Designing a minibinder against a putative DsrE family protein

The site on this putative DsrE family protein from Desulfovibrionaceae poses a mixed chemical problem. An exposed strand offers backbone hydrogen bonds and hydrophobic side chains, while the loops and helix around it carry both positive and negative charges. A binder has to cover the greasy part without stranding polar groups away from water.

The target's sequence: MSKYLFVLARGPEDGGRVERCLRLARLAVLKGHEVSLFLMDEAVLLAQRFICSQPDKLPEVAPDALCQHFQFLRKARASILLDVHSARQRLGIRPALPSGLALMSDAAMLDLAEESKVFSF

The starting binder, 82 residues long: MTEARLRRLVRRIRVPRGDRLRVLNVYAELEDGRLSIDIIPEDAPPDDGLEAFYDYDPSDTDADIEALVDRSIRVARRVFRR

Modelled complex:
């Protein structure tokens, strides 16, 4: 039972790096660890792509493995957290985010990191 | 749930004292169907908090909203606890 922090800064354009990050986060959950996923920079776009893109949002890239990893993390004992600065910059001042996500500052992320095993992508 | 009823509910919400967290705000964003819950460490500046987002359903009961606040507190506890 360790705390894991996965920091992802790459967006949908770097699908391989995104897949590796989400897959390892899922594995950490399956091993019984407490997992946080912190999305910053372009990665905040993933929150709108997968969580806003339910079955009725087919014009976007809805059916892919990344969405499955993301949904697993949302249902598990994991936290999906967005850098408030990146979200404001790329998604707007009051972004419309799907249920279960949270915004927080990079200062708060650094506090979380002090107690976590950190992986950066 | 109406905005006035939501404000009354927020005044009654209690956070366990051992967590040293408080609910700063609960907002309903009617045009987007969103509810946001803003949790902050007790003595921290507002910017050091966490804002959780949820779907907002006007038919939600007080108990439904309280469950979302409890969920938000659990997330904040994981993030801010030392």
């Amino acid at each position: 039972m360790s705390k894991y922090l996965f920091v992802l800064a790459r967006g949908p354009e770097d699908g391989g790096r995104v897949e590796r990050c989400l897959r390892l986060a899922r594995l950490a959950v399956l091993k019984g660890h407490e997992v946080s996923l912190f999305l910053m920079d372009e990665a905040v776009l993933l929150a709108q792509r997968f969580i806003c893109s339910q079955p009725d949002k087919l014009p976007e890239v809805a059916p892919d493995a990344l969405c499955q990893h993301f949904q697993f993390l949302r249902k598990a004992r994991a936290s999906i957290l967005l850098d408030v600065h990146s979200a404001r910059q790329r998604l707007g001042i009051r972004p419309a985010l799907p249920s279960g996500l949270a915004l927080m500052s990079d200062a708060a992320m650094l506090d979380l990191a002090e107690e976590s095993k950190v992986f950066s992508f | 749930m109406t905005e006035a009823r939501l404000r009354r509910l927020v005044r009654r919400i209690r956070v366990p004292r051992g967590d040293r967290l408080r609910v700063l705000n609960v907002y309903a964003e009617l045009e987007d169907g969103r509810l946001s819950i803003d949790i902050i460490p007790e003595d921290a500046p507002p910017d050091d908090g966490l804002e959780a987002f949820y779907d907002y359903d006007p038919s939600d009961t007080d108990a439904d909203i309280e469950a979302l606040v409890d969920r938000s507190i659990r997330v904040a506890r994981r993030v801010f606890r030392r």

All structures and binding effects here are computed, and only experiments could confirm them.

At the start, the binder's third strand pairs with the target's backbone, E51 with L103 and F53 with G100 and L101. The binder's second helix lies alongside, presenting R78 and V79.

The first candidate combines Y54P and R78L, and against the starting design the predicted advantage goes to the start. No reliable pose emerges. Y54 had rested on the target's G100, and R78 had hydrogen-bonded to its K3 and S79 and lain against its E34. Proline suits strands poorly and leucine lacks arginine's polar tip, so either could be responsible.

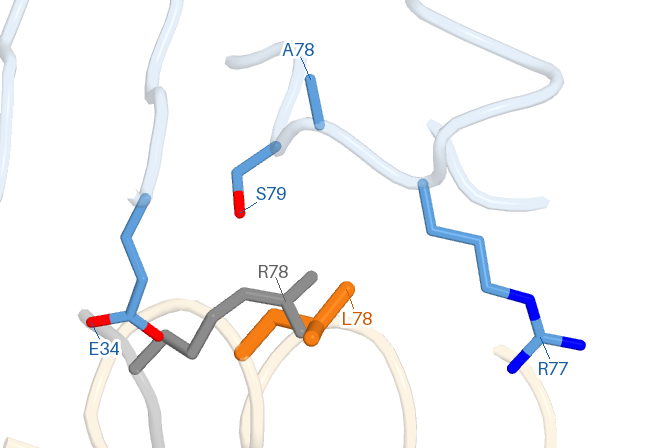
R78L near the target's E34, R77 and S79, with the old side chain in gray, the new one in orange and target residues in blue. Here and below, any dashes link polar atoms that lie close in one sampled model; the text goes by what most predictions agree on, which may be fewer bonds.

With E29D, predicted affinity is maintained. The glutamate formed a salt bridge with the target's R94, whereas the shorter aspartate makes no lasting contact. That bridge seems to be worth little, as is common for exposed ion pairs. The starting design stays.

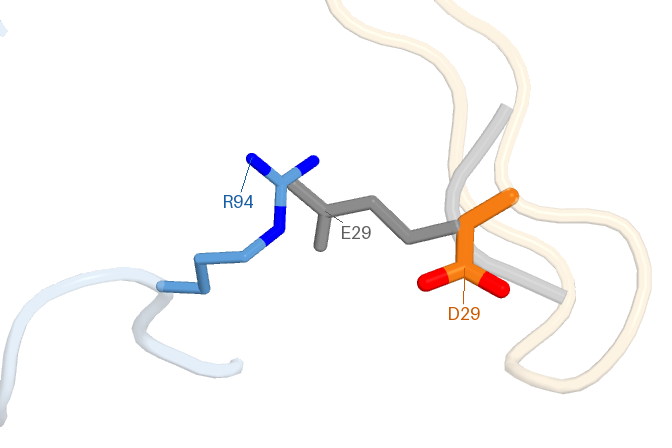
E29D and the target's R94.

Introducing V79M lowers predicted affinity. The valine sat against the target's L81 and M104, and with methionine the complex cannot be placed with confidence. Both are hydrophobic, so I suspect this spot prefers a compact side chain to a long, flexible one.

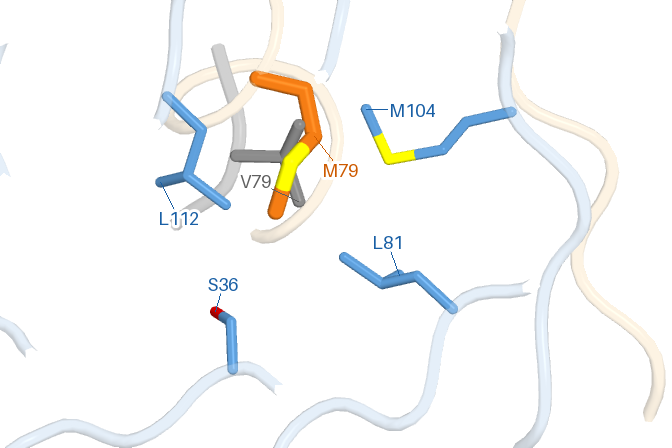
V79M with the target's L81, M104 and L112.

The candidate with E51L and R78M is a weaker predicted binder than the start. L51 keeps the backbone pairing with the target's L103 and packs against it, but gives up a salt bridge to R94. M78 retains the contacts with the target's K3 and E34 but loses the hydrogen bond to S79. The added hydrophobicity apparently fails to repay the lost polar contacts, though neither substitution is tested alone.

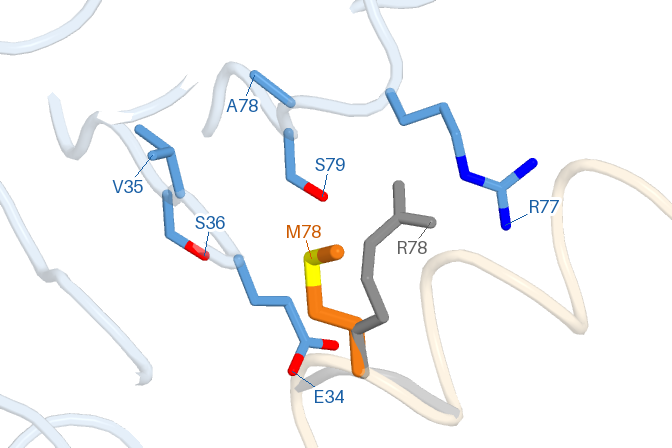
R78M with the target's E34, R77 and S79.

Together, P45D, E51R and F53W are predicted to be highly detrimental to binding, and no credible pose remains. P45 had no stable contact. E51R puts a positive charge where the target's R94 had an acidic partner, and F53W adds bulk where phenylalanine lay against the target's L97 and L103. Repulsion and crowding are both plausible.

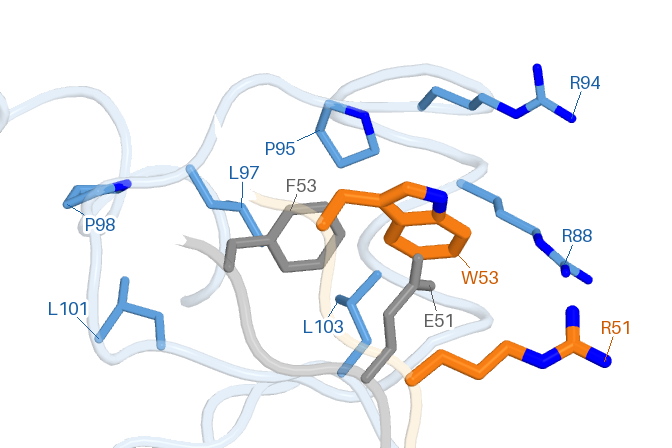
F53W and E51R among the target's R94, L97, L101 and L103.

If D48H is applied, binding is expected to go up. This loop aspartate only grazed the target's A108, but histidine packs against A107 and hydrogen-bonds to D111. A ring that can donate a hydrogen bond probably suits this acidic helix better than another carboxylate. The binder's D47 and R81 also gain backbone hydrogen bonds, to the target's S105 and K3 respectively. This becomes the best design so far.

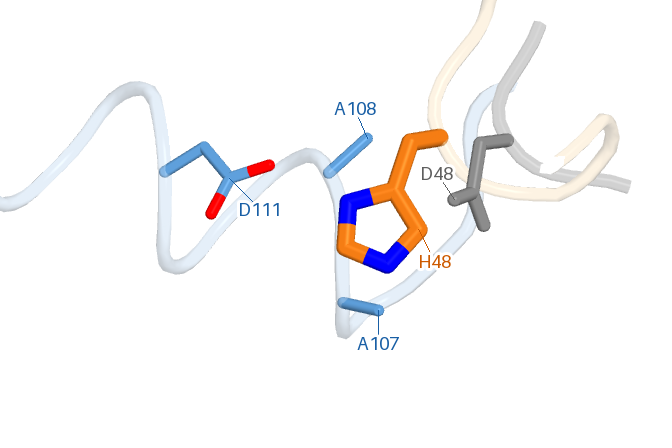
D48H with the target's A107, A108 and D111.

Next, R34Q, R71E and V75L face the best design so far, and the predicted advantage goes to the candidate. In the binder's second strand, R34 bonded to the target's backbone at R94 and P95, while Q34 bonds to that of L97 and rests on A96. On the helix, L75 packs against the target's S79, which valine hardly reached, and position 71 moves from skimming S99 and G100 to skimming R77. The binder's E29 loses its salt bridge. Closer packing and less positive charge near the target's arginines may both help, and all three substitutions are carried forward.

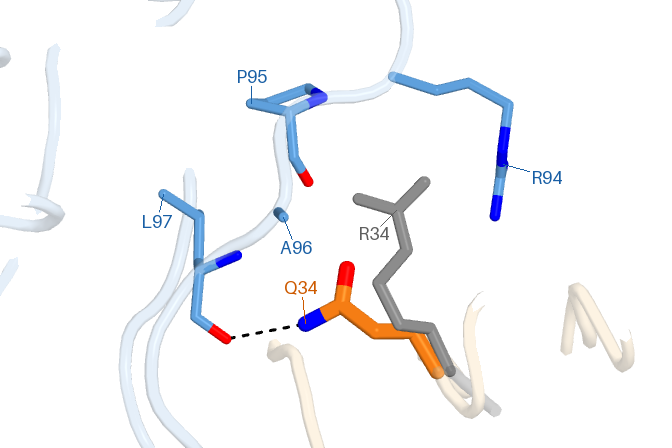
R34Q along the target's loop from R94 to L97.

With E51T, A52F and F53Q, predicted affinity decreases. T51 keeps its backbone pairing, and F52 covers the target's A102 more fully than alanine did. Q53, however, loses phenylalanine's packing on the target's L97 and L103 along with its backbone hydrogen bonds. That loss is the likeliest cause, although it is not isolated.

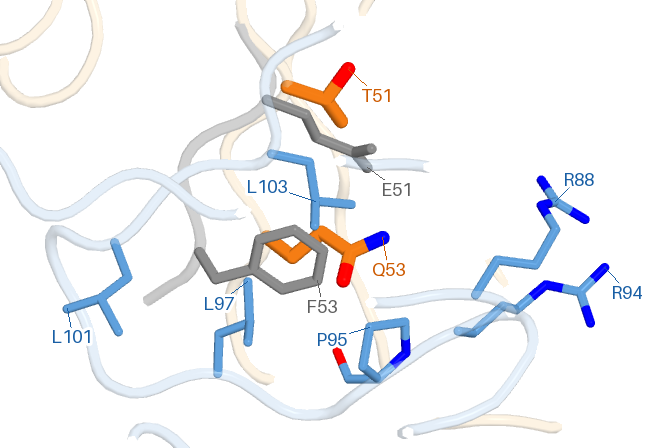
F53Q and E51T near the target's L97, L101 and L103.

Introducing A52V, L75N and R81Y leaves predicted affinity about where it was. V52 gains packing on the target's G100 and A102, N75 loses leucine's hold on S79, and Y81, like the arginine, only brushes K3. Gains and losses may cancel, and none of these is kept.

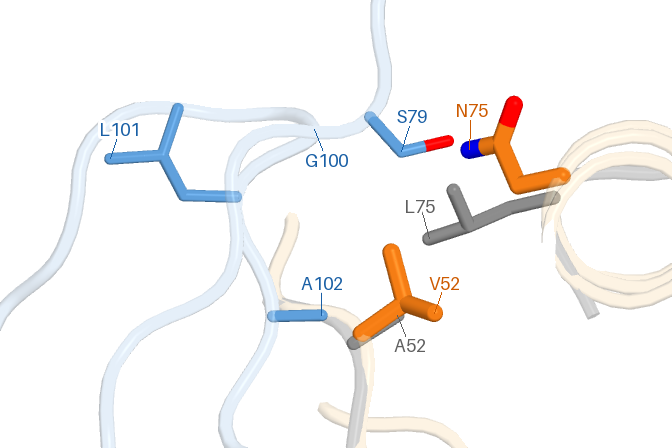
A52V and L75N with the target's S79, G100 and A102.

The candidate with G18A, R20A and E29D is modelled as equivalent to the best design so far. None of these positions holds a contact before or after. Elsewhere, the binder's R17 and E51 gain salt bridges while Q34 and F53 lose contact with the target's L97, with no net benefit, so the design is unchanged.

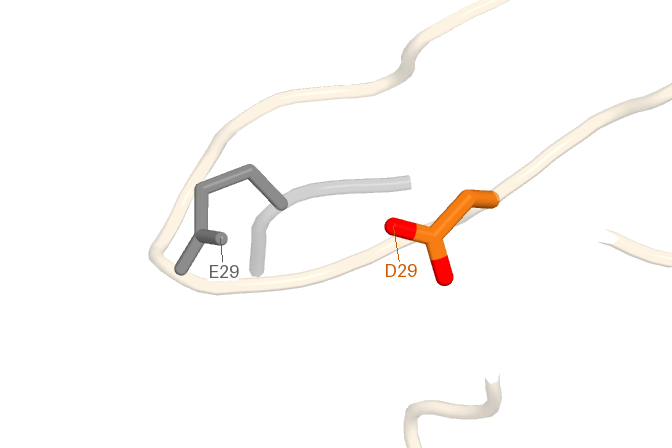
E29D, with the old binder laid onto the new pose and no target residue close enough to draw.

E71D is likely to be neutral for binding. Aspartate forms a salt bridge with the target's R77, which glutamate only just reached. Again an ion pair seems to count for little, and E71 stays.

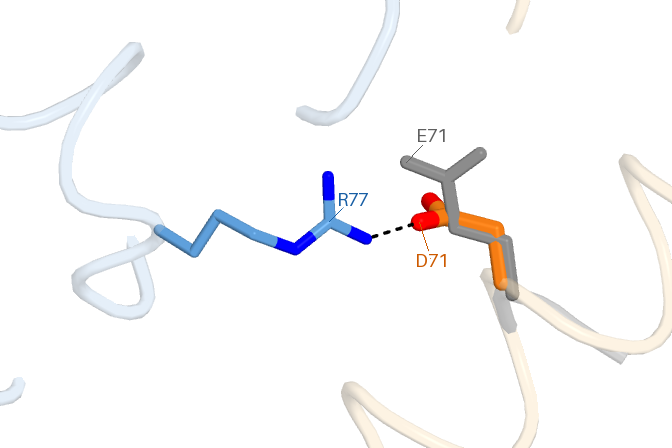
E71D and the target's R77.

If H48D, S59G and E71R are applied, binding is expected to go down. D48 loses histidine's packing on the target's A107 and its hydrogen bond to D111, and the binder's D47 lets go of S105. R71 drifts from the target's R77 toward G100, while position 59 remains out of contact. The result fits the earlier gain from histidine alone, though the other substitutions may contribute.

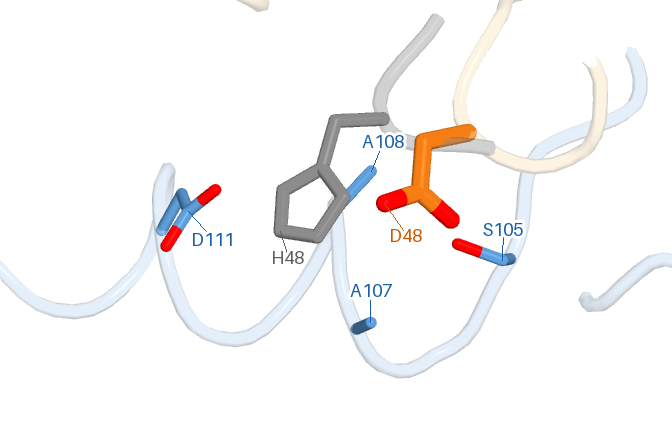
H48D with the target's S105, A107 and D111.

For E51V against the best design so far, the prediction is a tie. Both residues pair with the target's L103 through the backbone, and by this stage the glutamate has no salt bridge to lose. The main chain appears to do the work here, and E51 is retained.

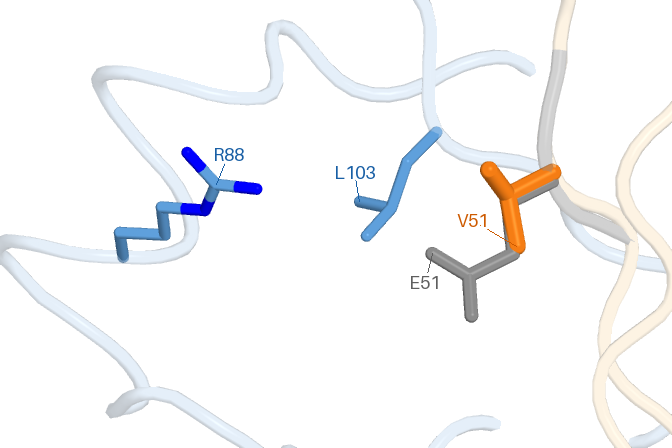
E51V near the target's R88 and L103.

With A28D and E29N, predicted affinity increases. Neither position, both in the binder's first strand, holds a contact before or after, so direct contacts do not explain it. The binder's D32 now rests on the target's A96 and D55 makes a backbone hydrogen bond to S99, suggesting a small shift in pose. Both substitutions join the best design so far.

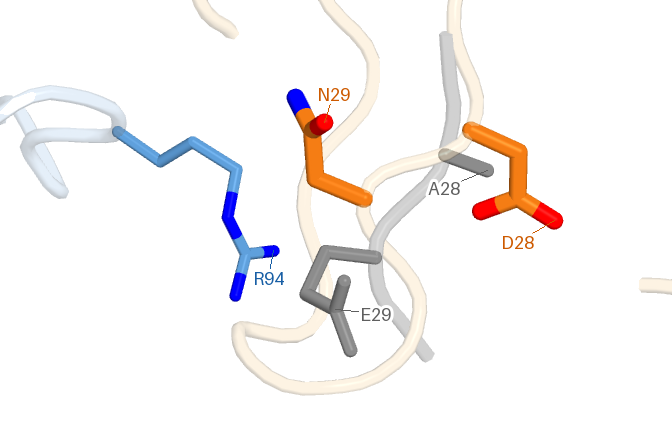
E29N and A28D with the target's R94.

Introducing F53Y lowers predicted affinity. Tyrosine keeps the same backbone bonds and the same packing on the target's L97 and L103, so its own contacts show no cause. Its hydroxyl may be costly in these hydrophobic surroundings. Elsewhere, the binder's D32, E71 and R81 lose contacts with the target's A96, R77 and K3 respectively, although R81 gains a salt bridge to E115.

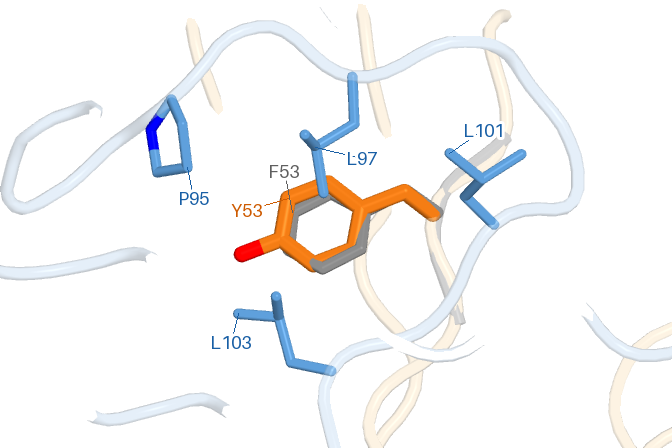
F53Y among the target's P95, L97, L101 and L103.

The candidate with E51A, Y54Q and R81G is a weaker predicted binder than the best design so far. A51 still pairs with the target's L103. Q54 trades tyrosine's packing on the target's G100 for a hydrogen bond to S99, and G81 loses a salt bridge to E34 and a backbone bond to K3. Since position 51 tolerated valine, I suspect the other two more.

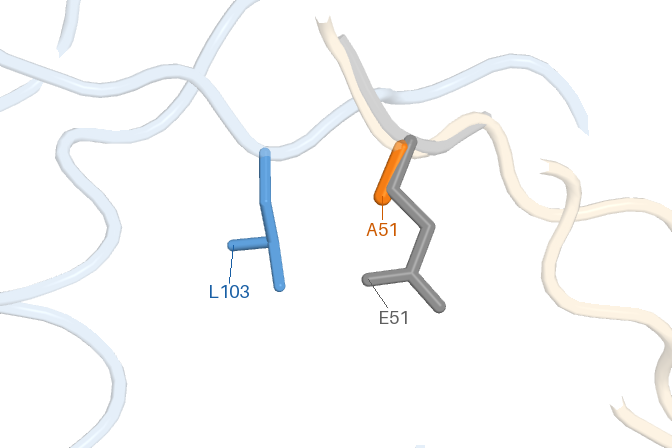
E51A beside the target's L103.

G49Y with P58E is predicted to be neutral for binding. Glycine made only glancing contacts, whereas Y49 packs on the target's V84, L103 and S105 and hydrogen-bonds to R88 and the S105 backbone. Position 58 stays out of contact. Meanwhile the binder's L50 leaves the target's A102, and V79 and R81 lose their bonds to K3, perhaps offsetting the gain. Neither substitution is kept.

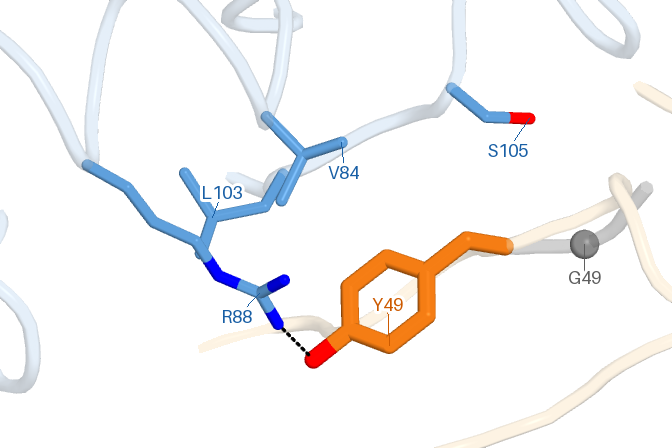
G49Y with the target's V84, R88, L103 and S105.

The best design overall carries A28D, E29N, R34Q, D48H, R71E and V75L. It is predicted to bind far better than the start, with a confidently modelled interface.

Its sequence: MTEARLRRLVRRIRVPRGDRLRVLNVYDNLEDGQLSIDIIPEDAPPDHGLEAFYDYDPSDTDADIEALVDESIRLARRVFRR

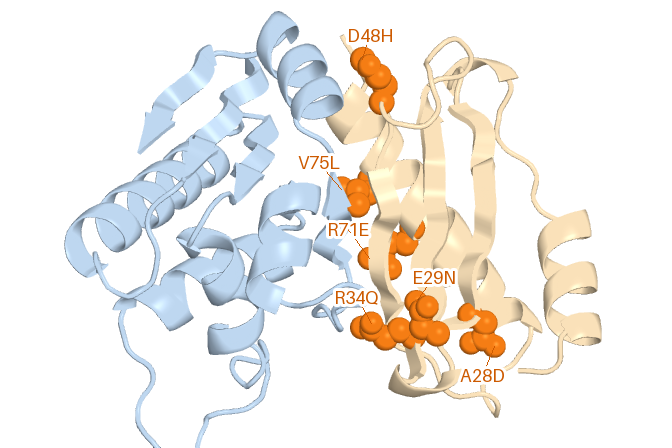
The final complex, with the target in pale blue, the binder in pale orange and side chains that differ from the start as orange spheres.

For this target, the predictions favor a binder strand paired with the target's G100, L101 and L103, flanked by well-fitted hydrophobic side chains. That means phenylalanine at binder position 53, against the target's L97 and L103, and a compact valine at 79, against its L81, M104 and L112. At binder position 48 they favor histidine, which can both pack on the target's A107 and bond to D111. Position 51 contributes mainly its backbone. With less certainty, since they changed only in groups, the binder's Q34, Y54, E71, L75, R78 and R81 are worth keeping, as are D28 and N29 outside the contact surface.

The predictions argue against a hydroxyl at binder position 53, and probably against a bulkier or nonaromatic polar residue there, as well as methionine at 79 and aspartate at 48. They give little reward for a lone salt bridge at the rim, or for new contacts that come at the expense of existing ones.